Student: An isoleucine on a target strand sits at the heart of this site, meeting the binder through both backbone hydrogen bonds and packing. The target is a LamB/YcsF family protein from Pseudomonadota, and the binder is an 86-residue minibinder.

Target sequence: MTQLRLNADVGESFGAWRMGQDEAVIPHIHLANIACGFHASDPDVMRSTIRLAQQHQVKIGAHPAYPDLQGFGRRSLQCTPEQVENLVLYQLGALQALCRAEGTEVTYVKPHGALYNDMMKNEALLRAILRGVKAYSEHLPLMIMSTADNSRAKAWRKRRVCS

Starting binder: SELYDRLREVAAAHGMELLAVKTFHLPDPDDEDGGRYWQVDIYLRVEGARISVTLPTPEEDLDENGRPSAEKVAREIHRFLRSLLQ

Predicted starting complex, target first:
């Protein structure tokens, strides 16, 4: 049995470099996880991605990461909980300012890459991320994918090739 | 509903408040025959903050009517929340 994405990672281009096919993907999803400039994207890519999501009535979520453009946010960085709280709040604010300029808003947060993985296995970091999101808005949910189907549909994807 | 009531009990057992449960029957873009799958979104309040948990529900976790089984969904969410905050 296969698993469908209700959401997709988008806005991952940078400068002249193109990553993914946002114009092909966005019309077919409900939630857009928009990169916030730390692992991918830049202000121009972010704003054009917001417009595209808005044109297709797709809900916008902040996709914050460790500041690791070179590693696409997939390398864990040694940050204090306070630093993680600030990283999330900063990236959320940046995307929201661009959303506001386009007459829309951020409606959820889903962390990217190593930040997401660290959150799932380190309660102090999870609480720090929750503090960062709550500091912005008590109404903004942190979106988490359940691992309930890992053994059947996703478990082999999470296992490393060398495991 | 039974699903909602069971999930409220699970949330309370973890010190959380259940805010909403949304059930979706969505097209599977990886299924060339246009197959569909079930997804349950569970909204919770944790220490004044909000989380939403997305649970894809595989065929074996459906009830006799082909909908997400309240018992199996609740069991999986209980297991997940235990691992998340414990």
């Amino acid at each position: 049995m296969t698993q469908l994405r209700l959401n997709a990672d988008v806005g991952e281009s940078f400068g002249a470099w193109r990553m993914g096919q946002d114009e092909a993907v966005i019309p077919h999803i409900h939630l857009a996880n928009i990169a916030c400039g730390f692992h991918a994207s830049d202000p121009d890519v972010m704003r054009s991605t917001i417009r595209l999501a808005q044109q297709h009535q797709v809900k916008i979520g902040a996709h914050p990461a460790y500041p690791d453009l070179q590693g696409f946010g997939r390398r864990s960085l040694q940050c204090t909980p306070e630093q993680v709280e600030n990283l999330v709040l900063y990236q959320l604010g940046a995307l929201q300012a661009l959303c506001r300029a386009e007459g829309t808003e951020v409606t959820y947060v889903k962390p990217h890459g190593a930040l997401y993985n660290d959150m799932m296995k380190n309660e102090a970091l999870l609480r720090a991320i929750l503090r960062g999101v709550k500091a912005y808005s008590e109404h903004l949910p942190l979106m988490i994918m359940s691992t309930a189907d890992n053994s059947r549909a996703k478990a082999w994807r999470k296992r490393r090739v060398c495991s | 509903s039974e699903l909602y009531d069971r999930l409220r009990e699970v949330a309370a057992a973890h010190g959380m408040e259940l805010l909403a449960v949304k059930t979706f029957h969505l097209p599977d873009p990886d299924d060339e025959d246009g197959g569909r799958y079930w997804q349950v979104d569970i909204y919770l309040r944790v220490e004044g903050a909000r989380i939403s948990v997305t649970l894809p529900t595989p065929e074996e976790d459906l009830d006799e009517n082909g909908r997400p089984s309240a018992e199996k969904v609740a069991r999986e969410i209980h297991r997940f929340l235990r691992s998340l905050l414990q």

Tutor: That is the target's Ile144. The binder's third strand pairs with it and with target Leu142 and Ser146, while its second helix rests against target Met120 and Leu126. Every verdict on binding comes from a computed assessment of a predicted structure, and nothing is measured. Each candidate is built on and compared with the template, the best design so far.

Student: Binder Val53 rests against target Ser146. Can you tell me how binding shifts, if at all, with V53L?

Tutor: Predicted binding shifts sharply downward, and no reliable pose emerges. Leucine is longer and less suited to strands than valine, so it may disturb the pairing.

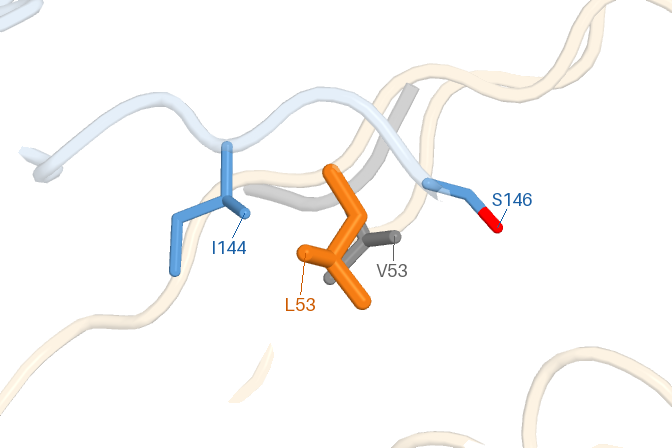
V53L laid onto the template's pose, with the old side chain gray, the new one orange, and target Ile144 and Ser146 blue. Dashes in these pictures mark polar contacts in a single prediction; the discussion ignores those that don't recur across predictions.

Student: Binder Glu60, in a loop, has no lasting target contact. Were the binder to carry E60D, how would it fare?

Tutor: Likely worse than the template, with its placement uncertain. The charge is retained, and the contacts don't explain the loss.

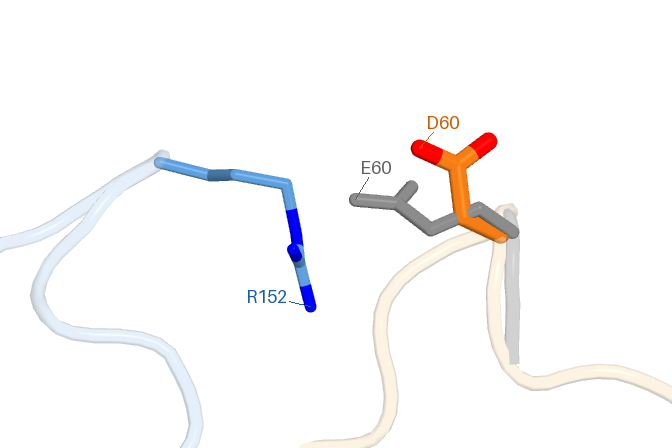
E60D laid onto the template's pose, near target Arg152.

Student: Binder Thr54 pairs with the backbone of target Ile144 and Ser146 and touches Met145. Binder Phe80, on the second helix, lies against target Met120, Ile144 and Ser146. Is binding worse or better with T54V and F80A?

Tutor: Worse, as predicted, and without a dependable pose. Removing the large ring plausibly leaves a hollow, though this candidate cannot separate the substitutions.

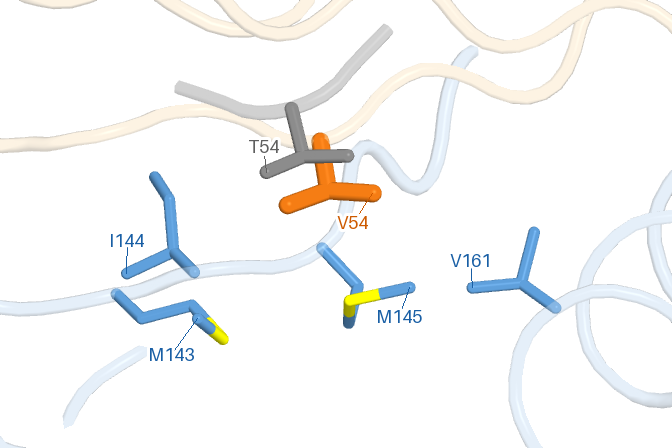
T54V with target Met143, Ile144, Met145 and Val161.

Student: At opposite ends of the binder's third strand, Ala49 touches target Leu130 and Pro56 touches target Asp149. Is it a worse binder after A49M and P56V?

Tutor: Yes, it is predicted to bind far worse and cannot be placed reliably. Methionine may crowd the target, or losing proline may loosen the strand's end.

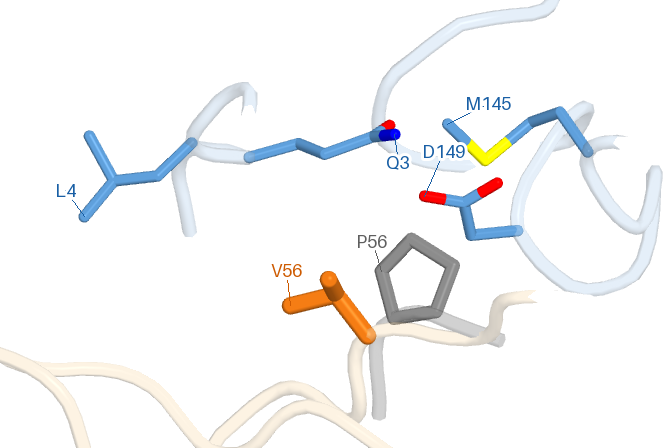
P56V laid onto the template's pose, with target Gln3, Leu4, Met145 and Asp149.

Student: On that strand, binder Ile51 nestles against target Leu142 and Ile144. How does binding shift, if at all, with I51V?

Tutor: Predicted binding hardly shifts, so isoleucine stays. Valine loses target Leu142 but keeps Ile144, which may suffice, and binder Glu47 gains packing against target Arg127.

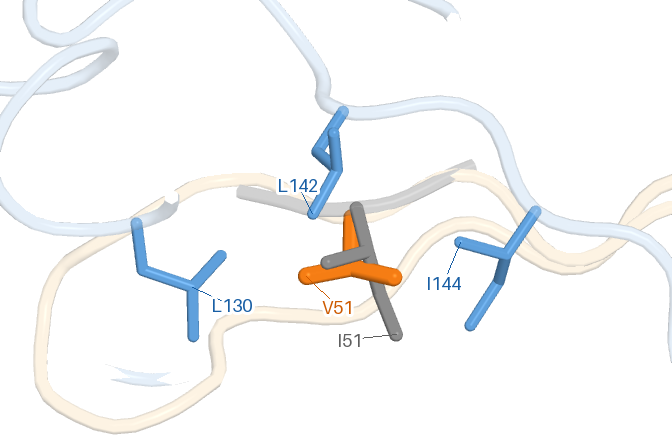
I51V with target Leu130, Leu142 and Ile144.

Student: Binder Glu47, in a loop, forms a salt bridge with target Arg127. How would a candidate carrying E47N fare?

Tutor: Likely worse than the template, with no trustworthy pose. Asparagine is shorter and neutral, so losing the salt bridge is the probable cost.

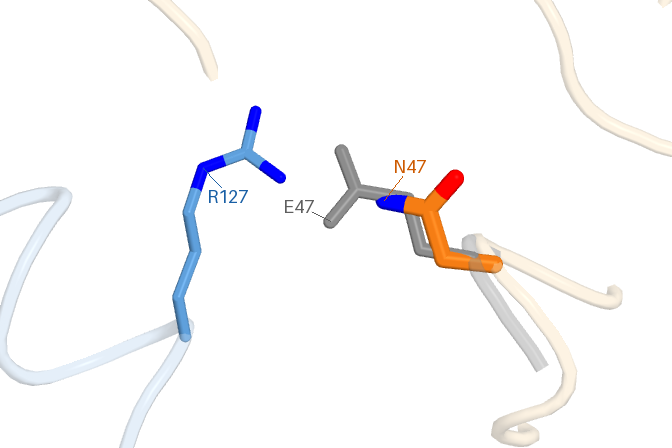
E47N with target Arg127.

Student: Binder Ser52, midway along the third strand, makes backbone hydrogen bonds with target Leu142 and Ile144. Is binding worse or better with S52L?

Tutor: Better in the prediction, and this becomes the template. Leucine keeps those bonds and adds packing against target Met143. Binder Thr54 also reaches that methionine, and binder Ile51 meets target Leu130. A nonpolar side chain probably covers this greasy surface better than serine.

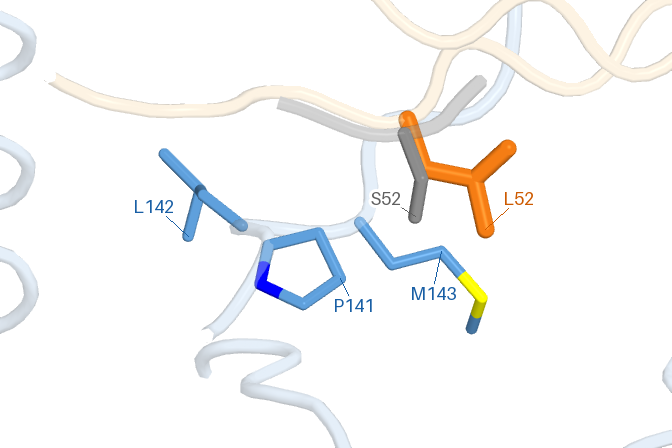
S52L with target Pro141, Leu142 and Met143.

Student: Binder Arg79, on the second helix, has no regular target partner. Is the binder worse after R79K?

Tutor: No, it is expected to bind about the same, and the template stands. Binder Leu84 gains contact with target Ile144, but the lysine keeps the charge and finds no partner either, which probably makes the swap neutral.

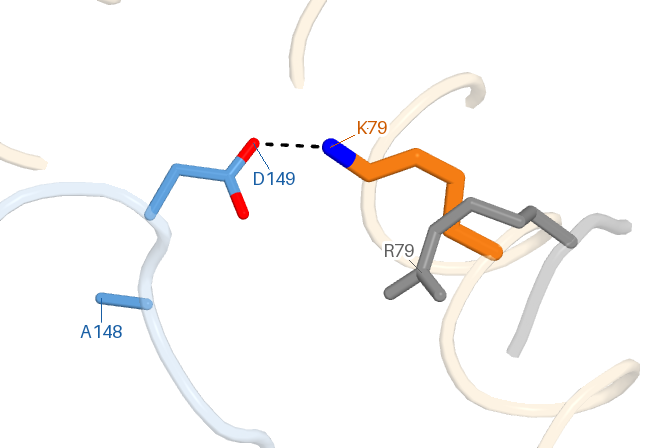
R79K with target Ala148 and Asp149.

Student: Binder Gln39, on the second strand, grazes target Arg5. Binder Glu47 has its salt bridge to target Arg127 and a backbone hydrogen bond to Lys134. Does binding shift with Q39Y and E47Y?

Tutor: Computed binding shifts far downward, and the pose moves. Binder Tyr39 lies against target Arg5 and Trp156, while binder Tyr47 hydrogen-bonds to target Glu123 and touches Arg127 and Leu130. These contacts apparently cannot offset the altered pose and lost salt bridge. That fits E47N, though either tyrosine could contribute.

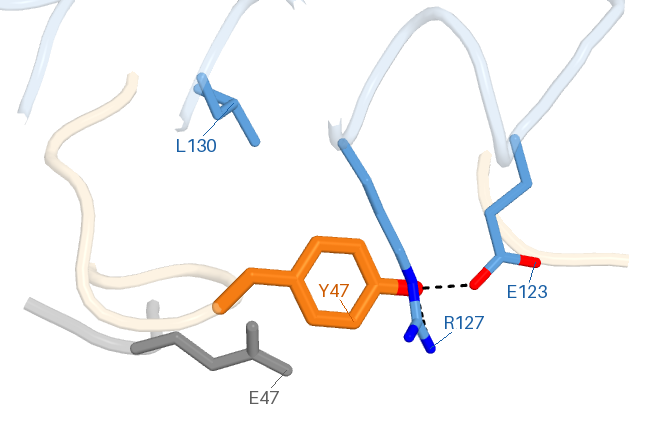
E47Y with target Glu123, Arg127 and Leu130.

Student: Binder Leu18, on the first strand, makes no sustained target contact. Were the binder to carry L18P, how would it fare?

Tutor: Likely worse. Proline makes no contact either, and binder Thr54 loses target Met143, although binder Asp28 and Glu76 gain salt bridges to target Arg160 and Arg152, respectively. Proline lacks a backbone amide hydrogen and may distort the binder's own sheet.

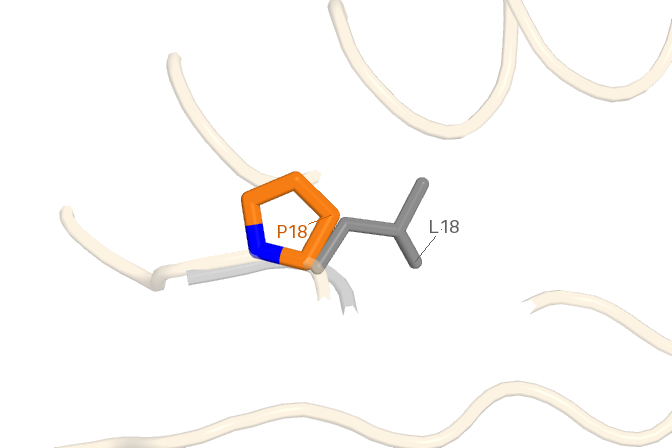
L18P, with no target residue close enough to draw.

Student: Binder Phe24, on the first strand, leans on target Arg5, and binder Glu76, on the second helix, brushes target Ser146. Is binding worse or better with F24D and E76H?

Tutor: Better, as modelled, and both enter the template. Binder Asp24 forms a salt bridge with target Arg5, while binder His76 hydrogen-bonds to target Ser146 and touches Ala148. Either polar match could explain the gain.

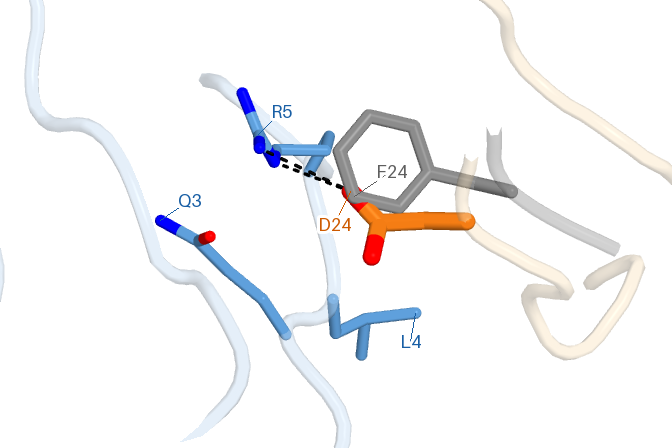
F24D with target Gln3, Leu4 and Arg5.

Student: Binder Val46, on the second strand, only just reaches target Leu130. Is the binder worse after V46F?

Tutor: No, it is predicted to bind better, and the substitution is kept. The ring lies against target Arg127 and Leu130, probably filling space beside that helix which valine leaves empty. This seems to outweigh binder Ala49 losing target Lys134 and binder Leu55 losing target Ser146.

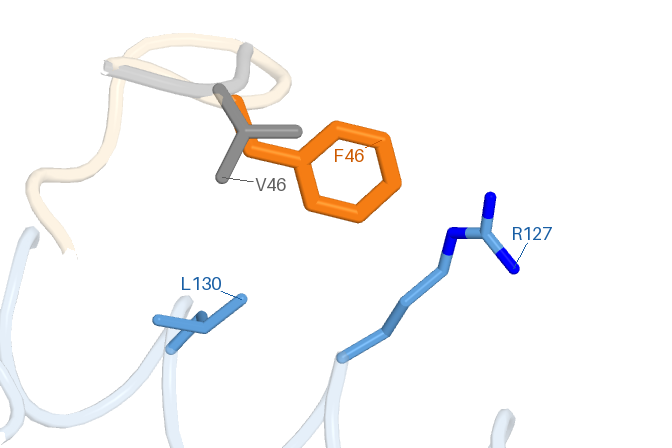
V46F with target Arg127 and Leu130.

Student: Binder Thr54 now touches target Met143 and pairs with Ile144 and Ser146, while binder Asp61, in a loop, has no stable partner in this template. How does binding shift, if at all, with T54V and D61W?

Tutor: Predicted binding shifts upward, and both carry forward. Valine keeps the pairing and touches target Met143 and Met145. Tryptophan settles against target Ala148, as does binder Pro58, and binder Leu55 regains target Ser146. Extra nonpolar packing from either substitution could be responsible. Valine's acceptability here also points toward F80A as the earlier pair's problem.

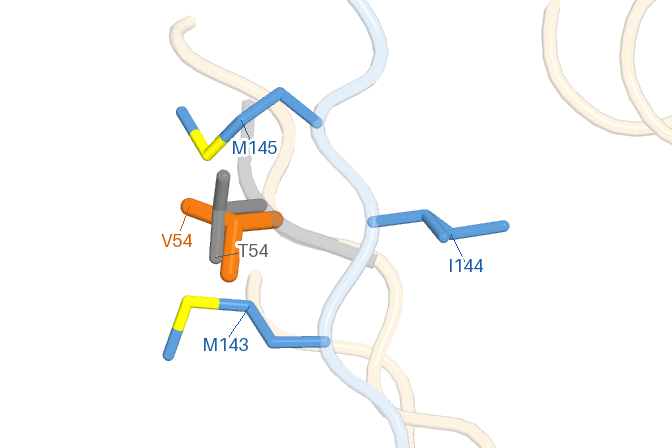
T54V with target Met143, Ile144 and Met145.

Student: Binder Arg6, on the first helix, and Asp31, in a loop, lack persistent target contacts. How would the binder fare with R6K and D31S?

Tutor: Likely on par with the template, which stays. Neither replacement engages the target, which is presumably why little changes.

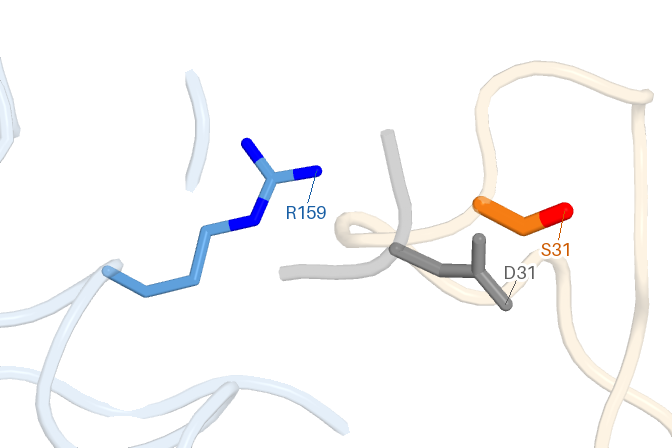
D31S with target Arg159.

Student: Binder Phe80 still rests against target Met120, Ile144 and Ser146. Is binding worse or better with F80R?

Tutor: Worse in the prediction. Arginine hydrogen-bonds to the backbone of target Ser146 and Thr147 but loses Ile144, and binder Pro58 and Trp61 both leave target Ala148. This largely nonpolar patch seems to prefer a ring to a charge.

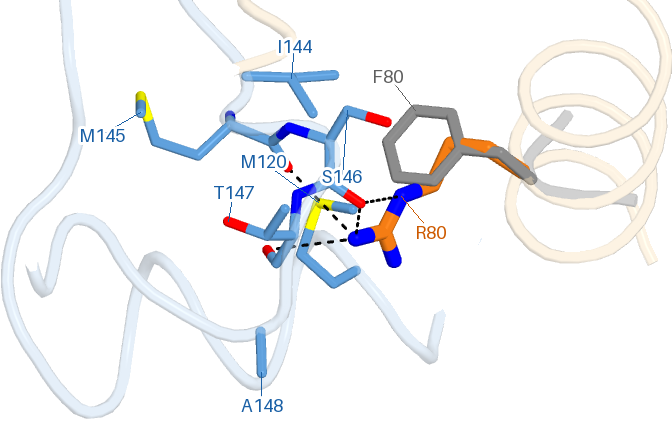
F80R with target Met120, Ile144, Ser146, Thr147 and Ala148.

Student: Binder Ala49 touches target Leu130 and Lys134. Binder Arg50 hydrogen-bonds to target His139, lies against it and Pro141, and pairs with the Leu142 backbone. Is the binder worse after A49L and R50K?

Tutor: Yes, its computed binding is far worse. Packing partners and backbone pairing persist, but the hydrogen bond to target His139 disappears. That loss may matter, or leucine may crowd the target helix. Both candidates that enlarge binder Ala49 fare badly, but neither isolates it.

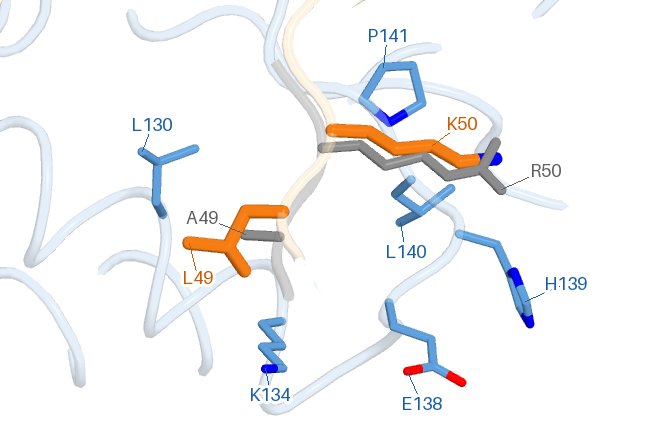
A49L and R50K with target Leu130, Lys134, His139 and Pro141.

Student: In a binder loop, Asp30 skims target Trp156, Arg159 and Arg160, while binder Glu32 has no consistent contact. Can you tell me whether binding shifts with D30I and E32H?

Tutor: Predicted binding doesn't shift appreciably, so neither is kept. Isoleucine touches target Ala155 and Arg159, histidine stays free, and binder Asp28 gains a salt bridge to target Arg152. Contacts from this loop may be too peripheral to matter much.

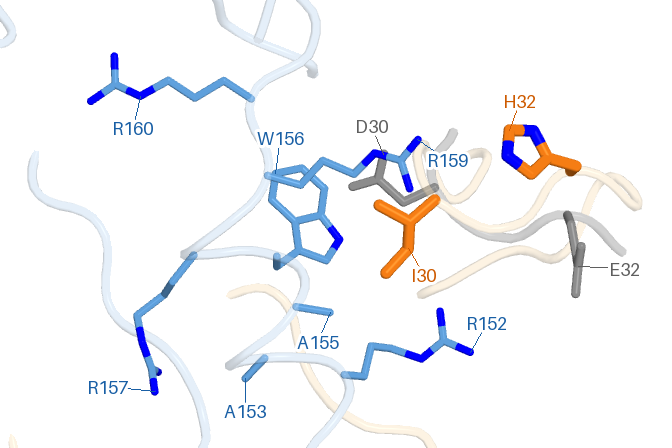
D30I and E32H with target Arg152, Ala155, Trp156, Arg159 and Arg160.

Student: Which design ranks highest overall?

Tutor: The one carrying F24D, V46F, S52L, T54V, D61W and E76H. It is predicted to bind far better than the start, with a confidently modelled interface.

Final binder: SELYDRLREVAAAHGMELLAVKTDHLPDPDDEDGGRYWQVDIYLRFEGARILVVLPTPEEWLDENGRPSAEKVARHIHRFLRSLLQ

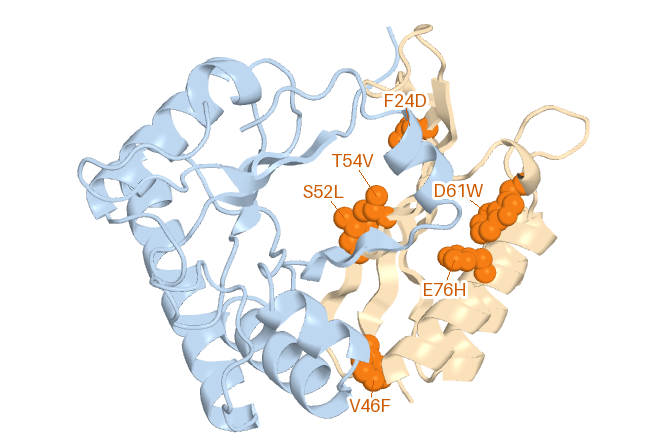
The final complex, with the target pale blue, the binder pale orange, and side chains that differ from the start as orange spheres.

Student: What does this target want from a binder?

Tutor: The predictions favor a strand paired with the backbone of target Leu142, Ile144 and Ser146 and bearing nonpolar side chains. On the binder, that means isoleucine or valine at 51, valine at 53, and Leu52 and Val54 against the target's methionines. They also favor flanking rings, with binder Phe46 against target Arg127 and Leu130, and binder Phe80 against target Met120 and Ile144.

Around that core, they favor an acid at binder position 47 facing target Arg127. Support is less direct for binder Asp24 facing target Arg5, binder His76 facing target Ser146, binder Trp61 on target Ala148, and the binder's small Ala49 beside Arg50, because these, like Val54, are only varied in pairs.

The predictions argue against leucine at binder position 53, proline at 18, aspartate at 60, and giving up the acid at 47 or the ring at 80. They favor new contacts mainly where the existing pairing, packing and charge matches survive.